# Editing a minibinder against a bacterial DUF5619 protein

A tryptophan on a strand is the landmark of this site on a bacterial DUF5619 domain-containing protein. The surrounding surface mixes leucines, a proline and a phenylalanine with positively charged arginine and lysine side chains.

Target sequence: MESEVKQMEACEIPRQDMLPPTVVHLEIKDPSCDFECVMKAAKVKAESYDNAPRLLSWFDKKGGSFSPGDCCVEGEPSWLAFAQAKGADLTIDVNNEDYIFVFRMSHGLP

Starting minibinder, 75 residues: SEEELSKAEEEFIEDVIIELMNMPGIKGKPSPKTGETFKEMLSKNKDKMKSEEERKKLYKKLRDKAAKELKKEFQ

Structure prediction before any mutation:
């Protein structure tokens, strides 16, 4: 059972210069705001830029998890590479990379 | 499994994960079990994906099943 828990590799932790140039920073100081609360806030913030932003990937440093993706690609975080391949164009950085949410703006494309 | 998943099948699994992350009323991380279930379903149904129309129907069916299982996790 515990052998099924995947520990996050160091390469899944982004360096600041790996983030795309369009990054929106969000500060949440409420210690009771867990991952679900943070994700909701990030989605609300993304909605201020687009009617229906589509969440492509996320990274949770304190929780040691990310989605989607499996292995780093050439030293890049897998969840970041995945989102970039899917046309990501908005990144919400919460609490100085404690959480990162990567979106694609909705433009009526599939 | 006996066969490797195609690029299209792997993309389908990732697309389902994206759909789950964007479902209204569902709050949480996809479980590891969800991805394994989709891999098993795709492996068992490879021969049924002979036409584009059959692939579309199979993918929709698998996506709907994943949505039902995720809803059960949050009841």
């Amino acid at each position: 059972m515990e052998s099924e828990v995947k520990q996050m590799e160091a390469c899944e932790i982004p360096r600041q210069d790996m983030l795309p140039p369009t990054v929106v920073h969000l500060e949440i100081k409420d210690p009771s705001c867990d991952f679900e609360c943070v994700m909701k806030a990030a989605k609300v913030k993304a909605e201020s830029y687009d009617n229906a932003p589509r969440l492509l990937s996320w990274f949770d440093k304190k929780g040691g998890s990310f989605s989607p993706g499996d292995c780093c690609v050439e030293g890049e975080p897998s969840w970041l590479a995945f989102a970039q391949a899917k046309g990501a164009d908005l990144t919400i950085d919460v609490n100085n990379e404690d959480y990162i949410f990567v979106f694609r703006m909705s433009h009526g494309l599939p | 499994s006996e066969e490797e998943l195609s690029k299209a099948e792997e993309e389908f699994i990732e697309d389902v994960i994206i759909e789950l992350m964007n479902m209204p009323g569902i709050k949480g991380k996809p479980s590891p079990k969800t991805g394994e279930t989709f891999k098993e379903m795709l492996s068992k149904n490879k021969d049924k994906m002979k036409s584009e129309e059959e692939r579309k129907k199979l993918y929709k069916k698998l996506r709907d099943k994943a949505a039902k299982e995720l809803k059960k996790e949050f009841q």

All structures and outcomes here come from a model's predictions, not from experiments.

At the start, the binder's first helix lies across the site. Its E14, I17 and I18 rest against a patch that includes target L56, P68 and F82, while its M21 and N22 meet target L55. The loop after this helix reaches toward the tryptophan, target W58. Each step edits the baseline, the best design so far, and is compared with it.

## The contact face of the first helix

Step 1 makes the edit I18F, and predicted binding is weaker. In the baseline, binder I18 sits among target R54, L56 and F82. With phenylalanine there, the model cannot place the binder reliably, which suggests that the rigid ring does not fit the space isoleucine fills.

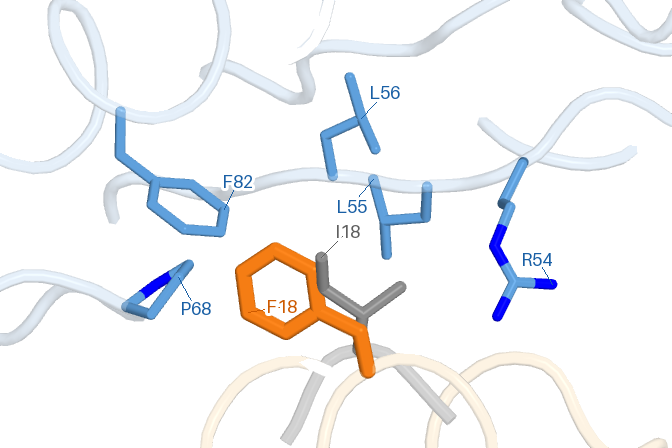
I18F laid onto the earlier pose, with the old side chain gray, the new one orange, and target R54, L55, L56, P68 and F82 blue. Only one of the repeated predictions is pictured each time, with dashes for its possible hydrogen bonds; the text follows the consensus of the predictions, so the two can differ.

Step 2, E14D, is predicted to bind better and becomes the baseline. Binder E14 leans only on target F82, whereas D14 also lies against target K86 and forms a salt bridge with it, replacing the one from binder D15. Binder I18 gains contact with K86 too, and binder M21 reaches target S67 and P68 while losing a backbone hydrogen bond to target K43. The charge is unchanged, so the shorter side chain probably lets the helix seat better.

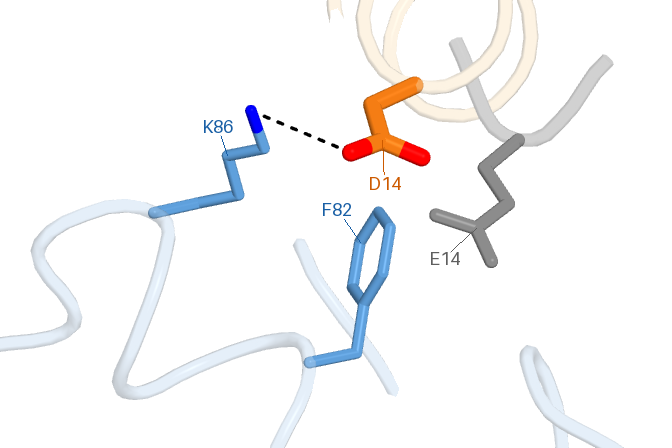
E14D beside target F82 and K86.

In step 3, N22W makes predicted binding much weaker. Binder N22 lies against target R54 and L55 and hydrogen bonds to the L55 backbone. The variant has no dependable placement, plausibly because a bulky indole cannot stand in for an amide so close to the strand.

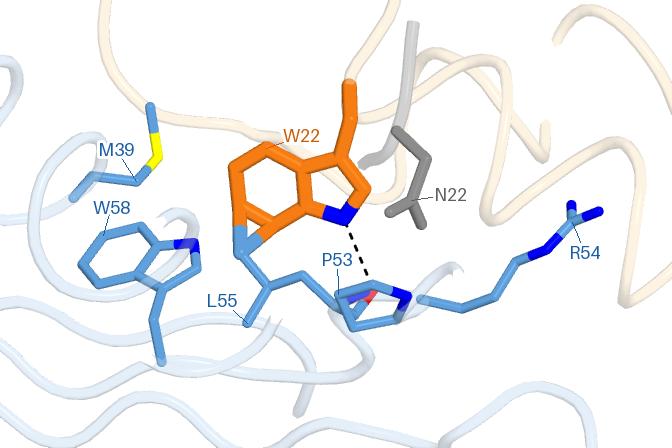
N22W with target M39, P53, R54, L55 and W58.

## The loop and its neighbors near target W58

Step 4 combines E19D, K27A and P30V, and the design is predicted to bind more tightly, so all three are carried forward. On the first helix, D19 keeps the salt bridge that E19 makes with target R54. In the loop, position 27 moves from target E36 to M39, and the backbone hydrogen bond to target W58 passes from P30 to A27. V30 gives up proline's contacts with target F35, M39 and W58 and bonds through its backbone to target S67.

Binder P32 also gains contact with target D70, while binder K29 loses target F35, W58 and D60. Removing proline frees a backbone NH and may let the loop settle differently, but no single edit can take the credit.

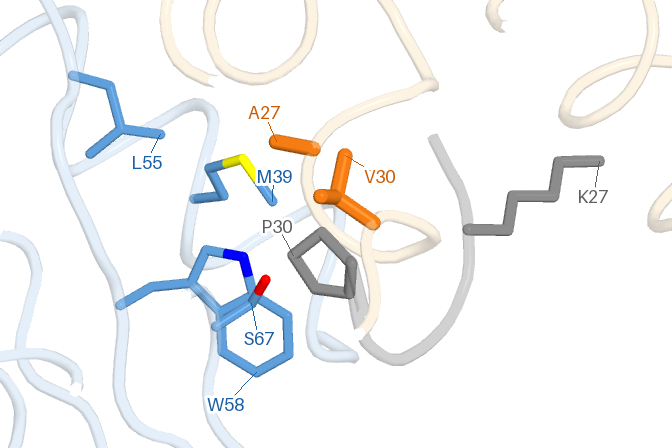
P30V and K27A near target M39, L55, W58 and S67, with the old binder laid onto the new pose.

Step 5 pairs A27V with G28S and is predicted to bind worse. V27 touches target E36, losing alanine's contact with target M39 and its backbone bond to W58. Binder position 28 only grazes the target as either residue, and binder M21 slips from target W58 and S67 toward L56. A branched side chain at 27 or the loss of a flexible glycine could each disturb the loop.

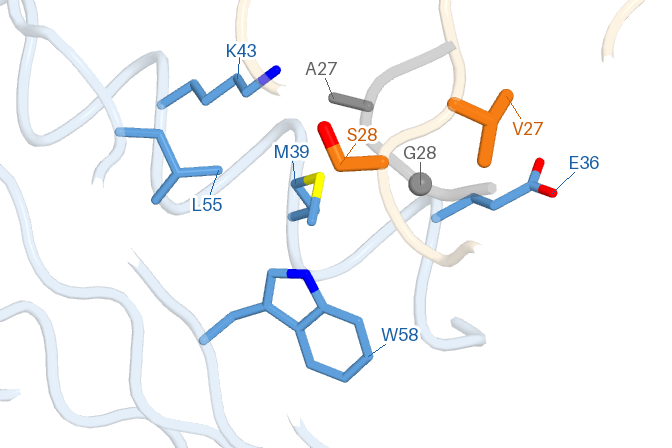
A27V and G28S near target E36, M39, K43, L55 and W58, with the old binder laid onto the new pose.

With V30F in step 6, the design is much less likely to bind, by the model. The backbone bond from binder V30 to target S67 disappears, and F30 merely brushes W58 and S67. Binder A27 loses target M39, and binder M21 again leaves W58 and S67. The large ring seems to displace the loop without finding a pocket of its own.

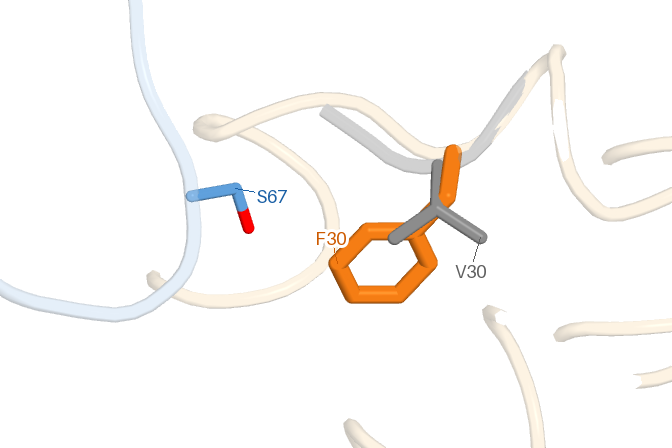
V30F beside target S67, with the old binder laid onto the new pose.

Step 7 brings M21V, A27I and G28L, and predicted binding is far weaker. In the baseline, binder M21 spans target W58, S67 and P68, A27 holds the loop at target M39 and W58, and G28 skims the surface. The model finds no convincing pose for the variant. Lost reach at 21 and crowding in the loop are both plausible causes.

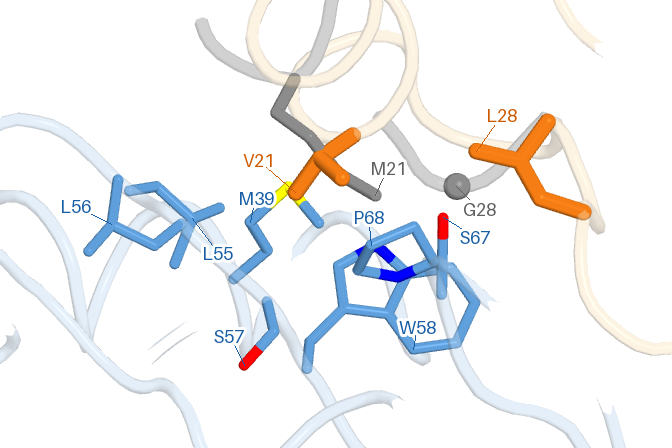
M21V and G28L with target M39, L55, L56, S57, W58, S67 and P68.

## The second and third helices

Step 8, P32S with E54L, is predicted to bind better, and both edits join the baseline. On the second helix, binder P32 contacts target G69 and D70, while S32 retains only D70. Binder position 54, on the third helix, has no lasting contact with the target before or after. The contacts do not explain this gain.

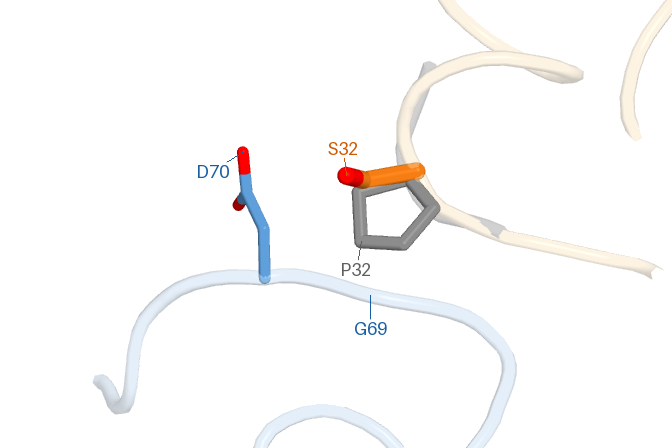
P32S beside target G69 and D70.

## The first helix at target L55 and K86

Step 9 tries N22W on this newer baseline, and it is again predicted to bind far more weakly. Binder N22 still bonds to the backbone of target L55, and replacing it again leaves the pose uncertain. The repeat suggests a local misfit that the changes in the loop do not relieve.

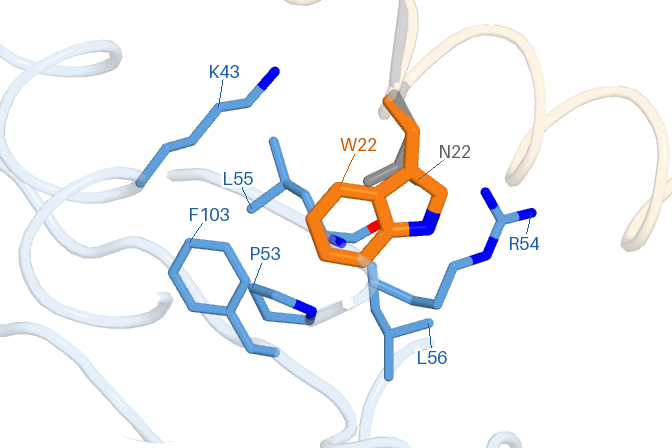
N22W laid onto the earlier pose, with target K43, P53, R54, L55, L56 and F103.

Step 10 introduces E11D, N22Q and G35V, and predicted binding is weaker. Binder D11 forms a salt bridge with target K86, which E11 hardly reaches, and Q22 preserves asparagine's contacts with target R54 and L55. Binder position 35, on the second helix, makes no stable target contact as either residue. Elsewhere, binder A27 loses its backbone bond to target W58, which may outweigh the new salt bridge, though the edit responsible is unclear.

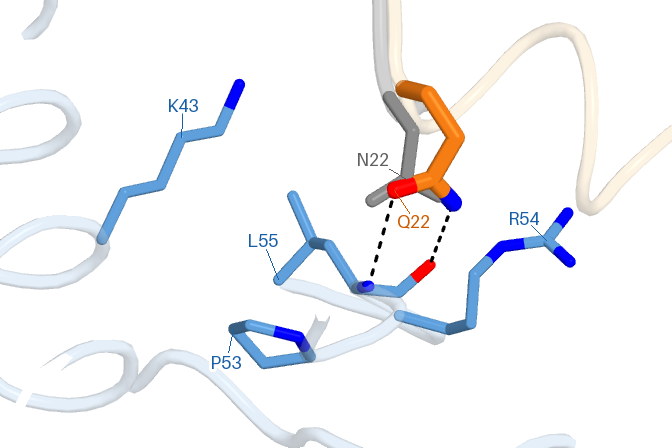
N22Q with target K43, P53, R54 and L55.

In step 11, E11Q, D14H and A27V give a design predicted to bind much worse. Binder Q11 stays at the fringe of the site. H14 lies against target P68 and F82 but lacks the K86 salt bridge, and V27 loses both target M39 and the bond to W58. The pose shifts, perhaps because the helix and the loop each lose an anchor.

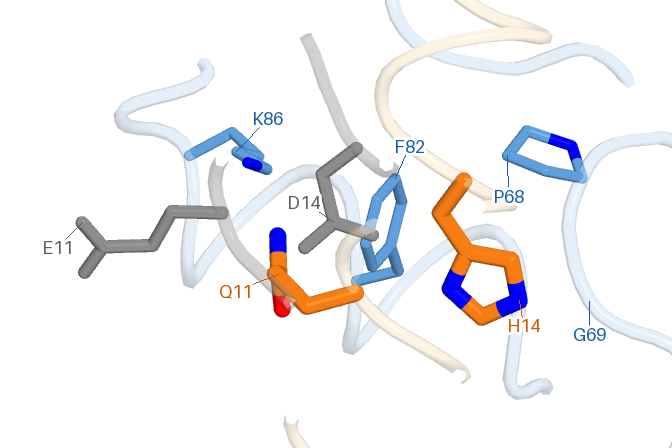
D14H and E11Q with target P68, G69, F82 and K86.

Step 12 makes just N22Q and G35V, and predicted binding is far weaker. Binder Q22 keeps the bond to target L55 and adds one from its backbone to target K43, but leaves R54. V35 again has no steady partner. The binder shifts, losing its D19 salt bridge to target R54 and the contacts of A27 with target M39 and S32 with target D70. Only E11D separates this design from step 10, so that edit appears to soften the loss there, possibly through its salt bridge.

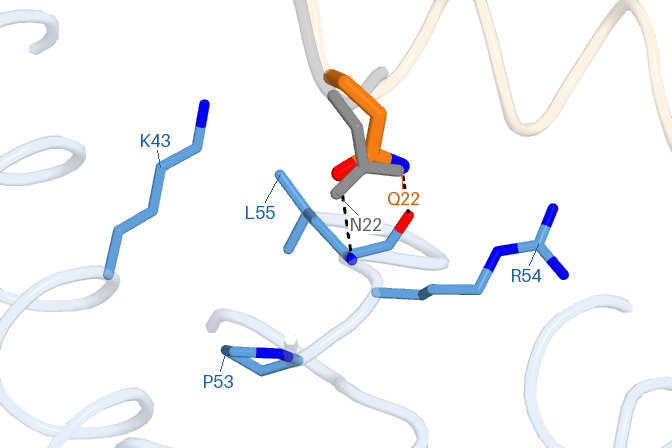
N22Q beside target K43, P53, R54 and L55.

## Where the loop joins the second helix

Step 13, S31K with E36V, is predicted to bind much more weakly. Binder E36 sits near the like charge of target D70, and valine removes that repulsion. In the loop, S31 lightly touches target S67, and K31 makes only glancing contact with target W58, S65 and S67. These small changes leave so large a loss unexplained.

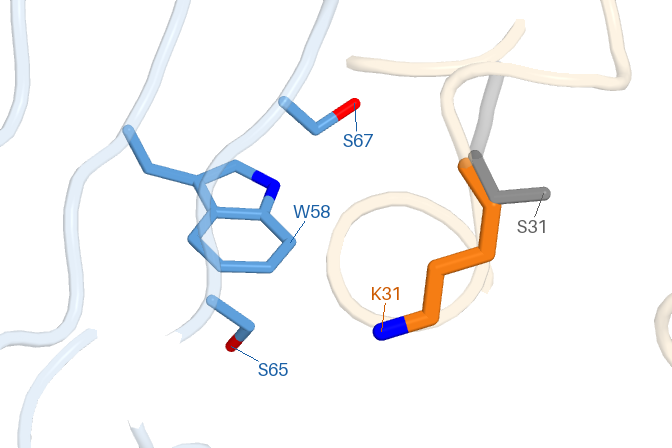
S31K with target W58, S65 and S67.

After A27T, S31V and E36Q in step 14, the design is far less likely to bind, by the model. Binder T27 loses target M39 and W58 and only grazes target E36, while binder V31 and Q36 have no stable target contact. Binder V30 also loses its bond to target S67, and S32 leaves target D70. Any benefit of removing the charge at binder position 36 is apparently outweighed by the loop losing its hold.

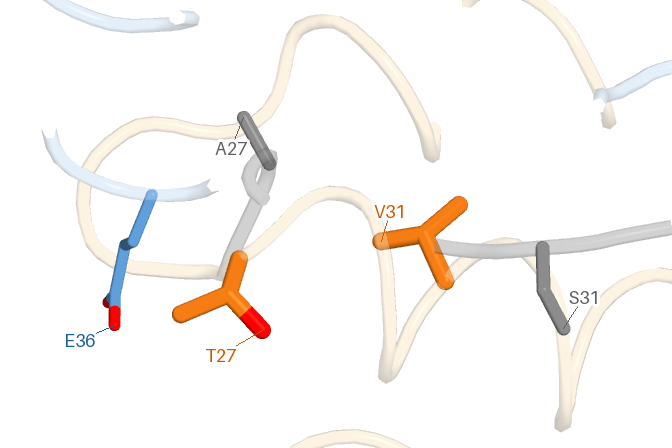
A27T and S31V near target E36, with the old binder laid onto the new pose.

## The first helix along the target strand

Step 15 is N22R, and predicted binding is much weaker. The model no longer settles on a pose. Arginine replaces the amide that bonds to the target L55 backbone with a long, positive side chain near target K43 and R54, so both size and charge may count against it.

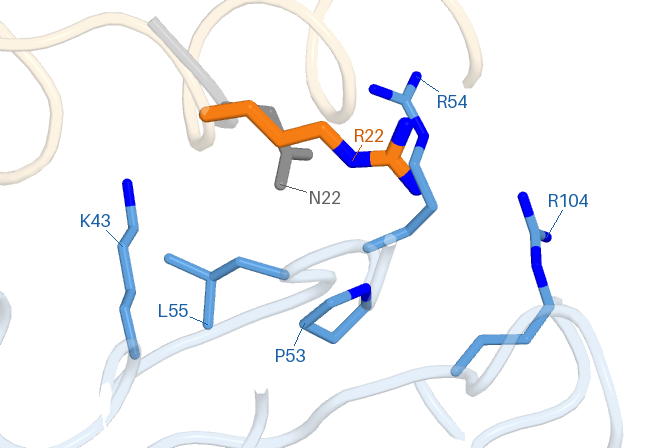
N22R laid onto the earlier pose, with target K43, P53, R54, L55 and R104.

Step 16 combines I17L, D19E and M21I and is predicted to bind far worse. Binder L17 loses target P68, and E19 makes no salt bridge with target R54. I21 trades methionine's packing against target W58 and S67 for L56 and F82, keeping P68 and adding a backbone bond to W58. Glutamate at 19 does reach R54 in earlier designs, so the lost bridge may reflect a helix reseated by the hydrophobic edits.

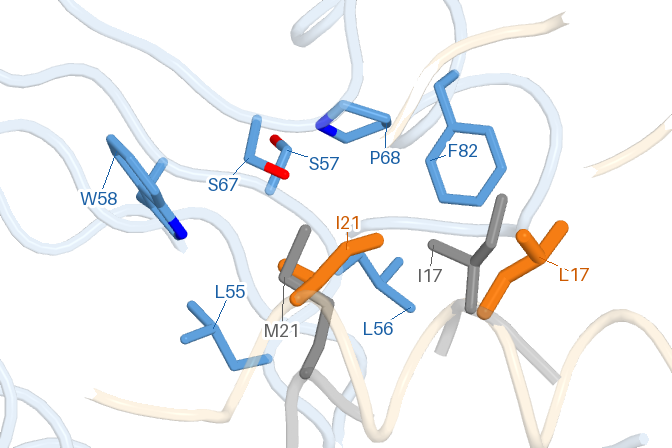
M21I and I17L with target L55, L56, S57, W58, S67, P68 and F82.

With E11D, D14S and M21A in step 17, predicted binding is much weaker. No reliable pose emerges. Serine cannot supply the charge that binder D14 offers target K86, and alanine is probably too short to span target W58, S67 and P68. An aspartate at binder position 11 evidently does not compensate.

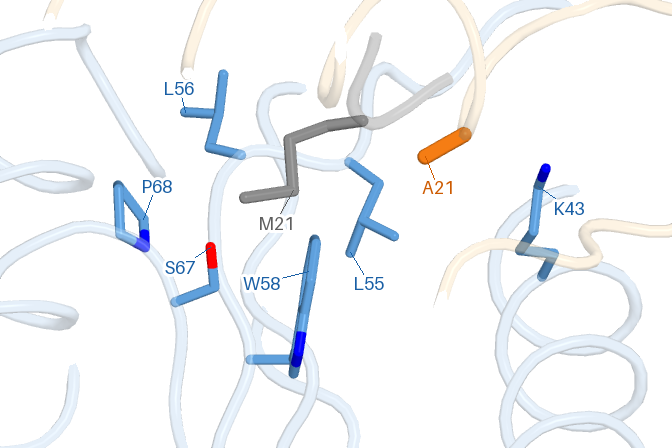
M21A with target K43, L55, L56, W58, S67 and P68.

Step 18 makes E3F, N22Q and F74H; the design is predicted to bind more tightly and becomes the baseline. Binder Q22, like N22, rests against target R54 and L55 and bonds to the L55 backbone. Positions 3 and 74, near the binder's ends, have no lasting target contact before or after, so the contacts do not account for the gain. Glutamine is at least tolerated here, which casts suspicion on G35V in steps 10 and 12, although that edit is never tested alone.

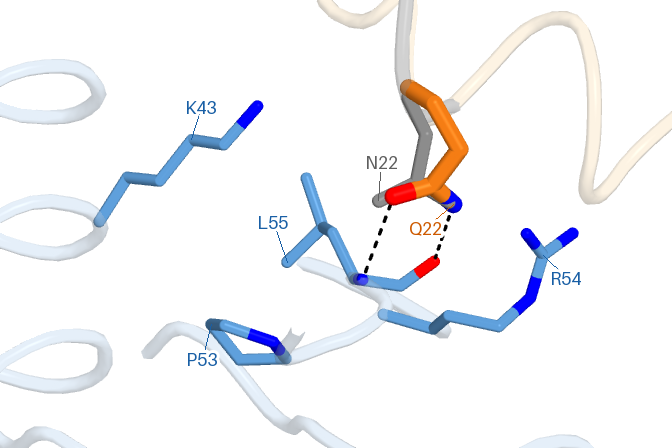
N22Q near target K43, P53, R54 and L55.

## The whole interface

The design from step 18 is the best overall. It carries E3F, E14D, E19D, N22Q, K27A, P30V, P32S, E54L and F74H. It is predicted to bind far better than the starting design, and the model is confident in its interface.

Final sequence: SEFELSKAEEEFIDDVIIDLMQMPGIAGKVSSKTGETFKEMLSKNKDKMKSEELRKKLYKKLRDKAAKELKKEHQ

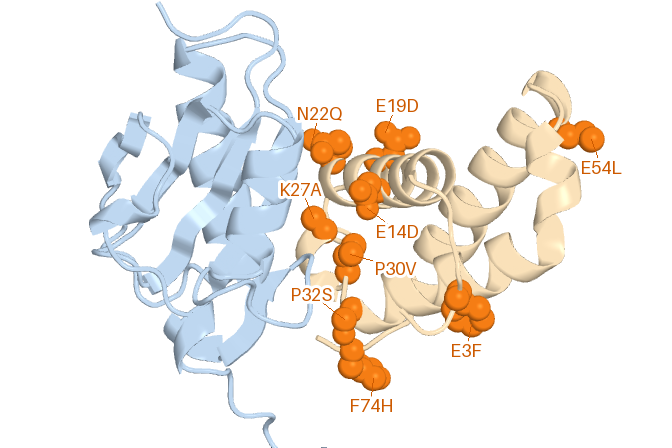
The final complex, with the target pale blue, the binder pale orange, and side chains that differ from the start as orange spheres.

The predictions favor a binder helix with a closely fitted hydrophobic face: I17 on target P68, I18 among target L56, F82 and K86, and a long, flexible M21 across target W58, S67 and P68. Acidic residues flank this face, with binder D14 paired to target K86 and D19 to target R54. Of the retained edits, only E14D is tested alone. Binder position 22 suits an amide, asparagine or glutamine, that can bond to the target L55 backbone.

In and just after the loop, the predictions favor modest side chains that let the backbone approach the target. Binder A27 touches target M39 and bonds to W58, V30 bonds to target S67, and S32 rests against target D70.

The clearest binder edits to avoid are phenylalanine at 18 or 30 and tryptophan or arginine at 22. Designs that put a branched residue at 27, remove the acid at 14, or replace M21, G28, S31, G35 or the binder's E36 are also predicted to bind worse, though that evidence comes only from combined edits.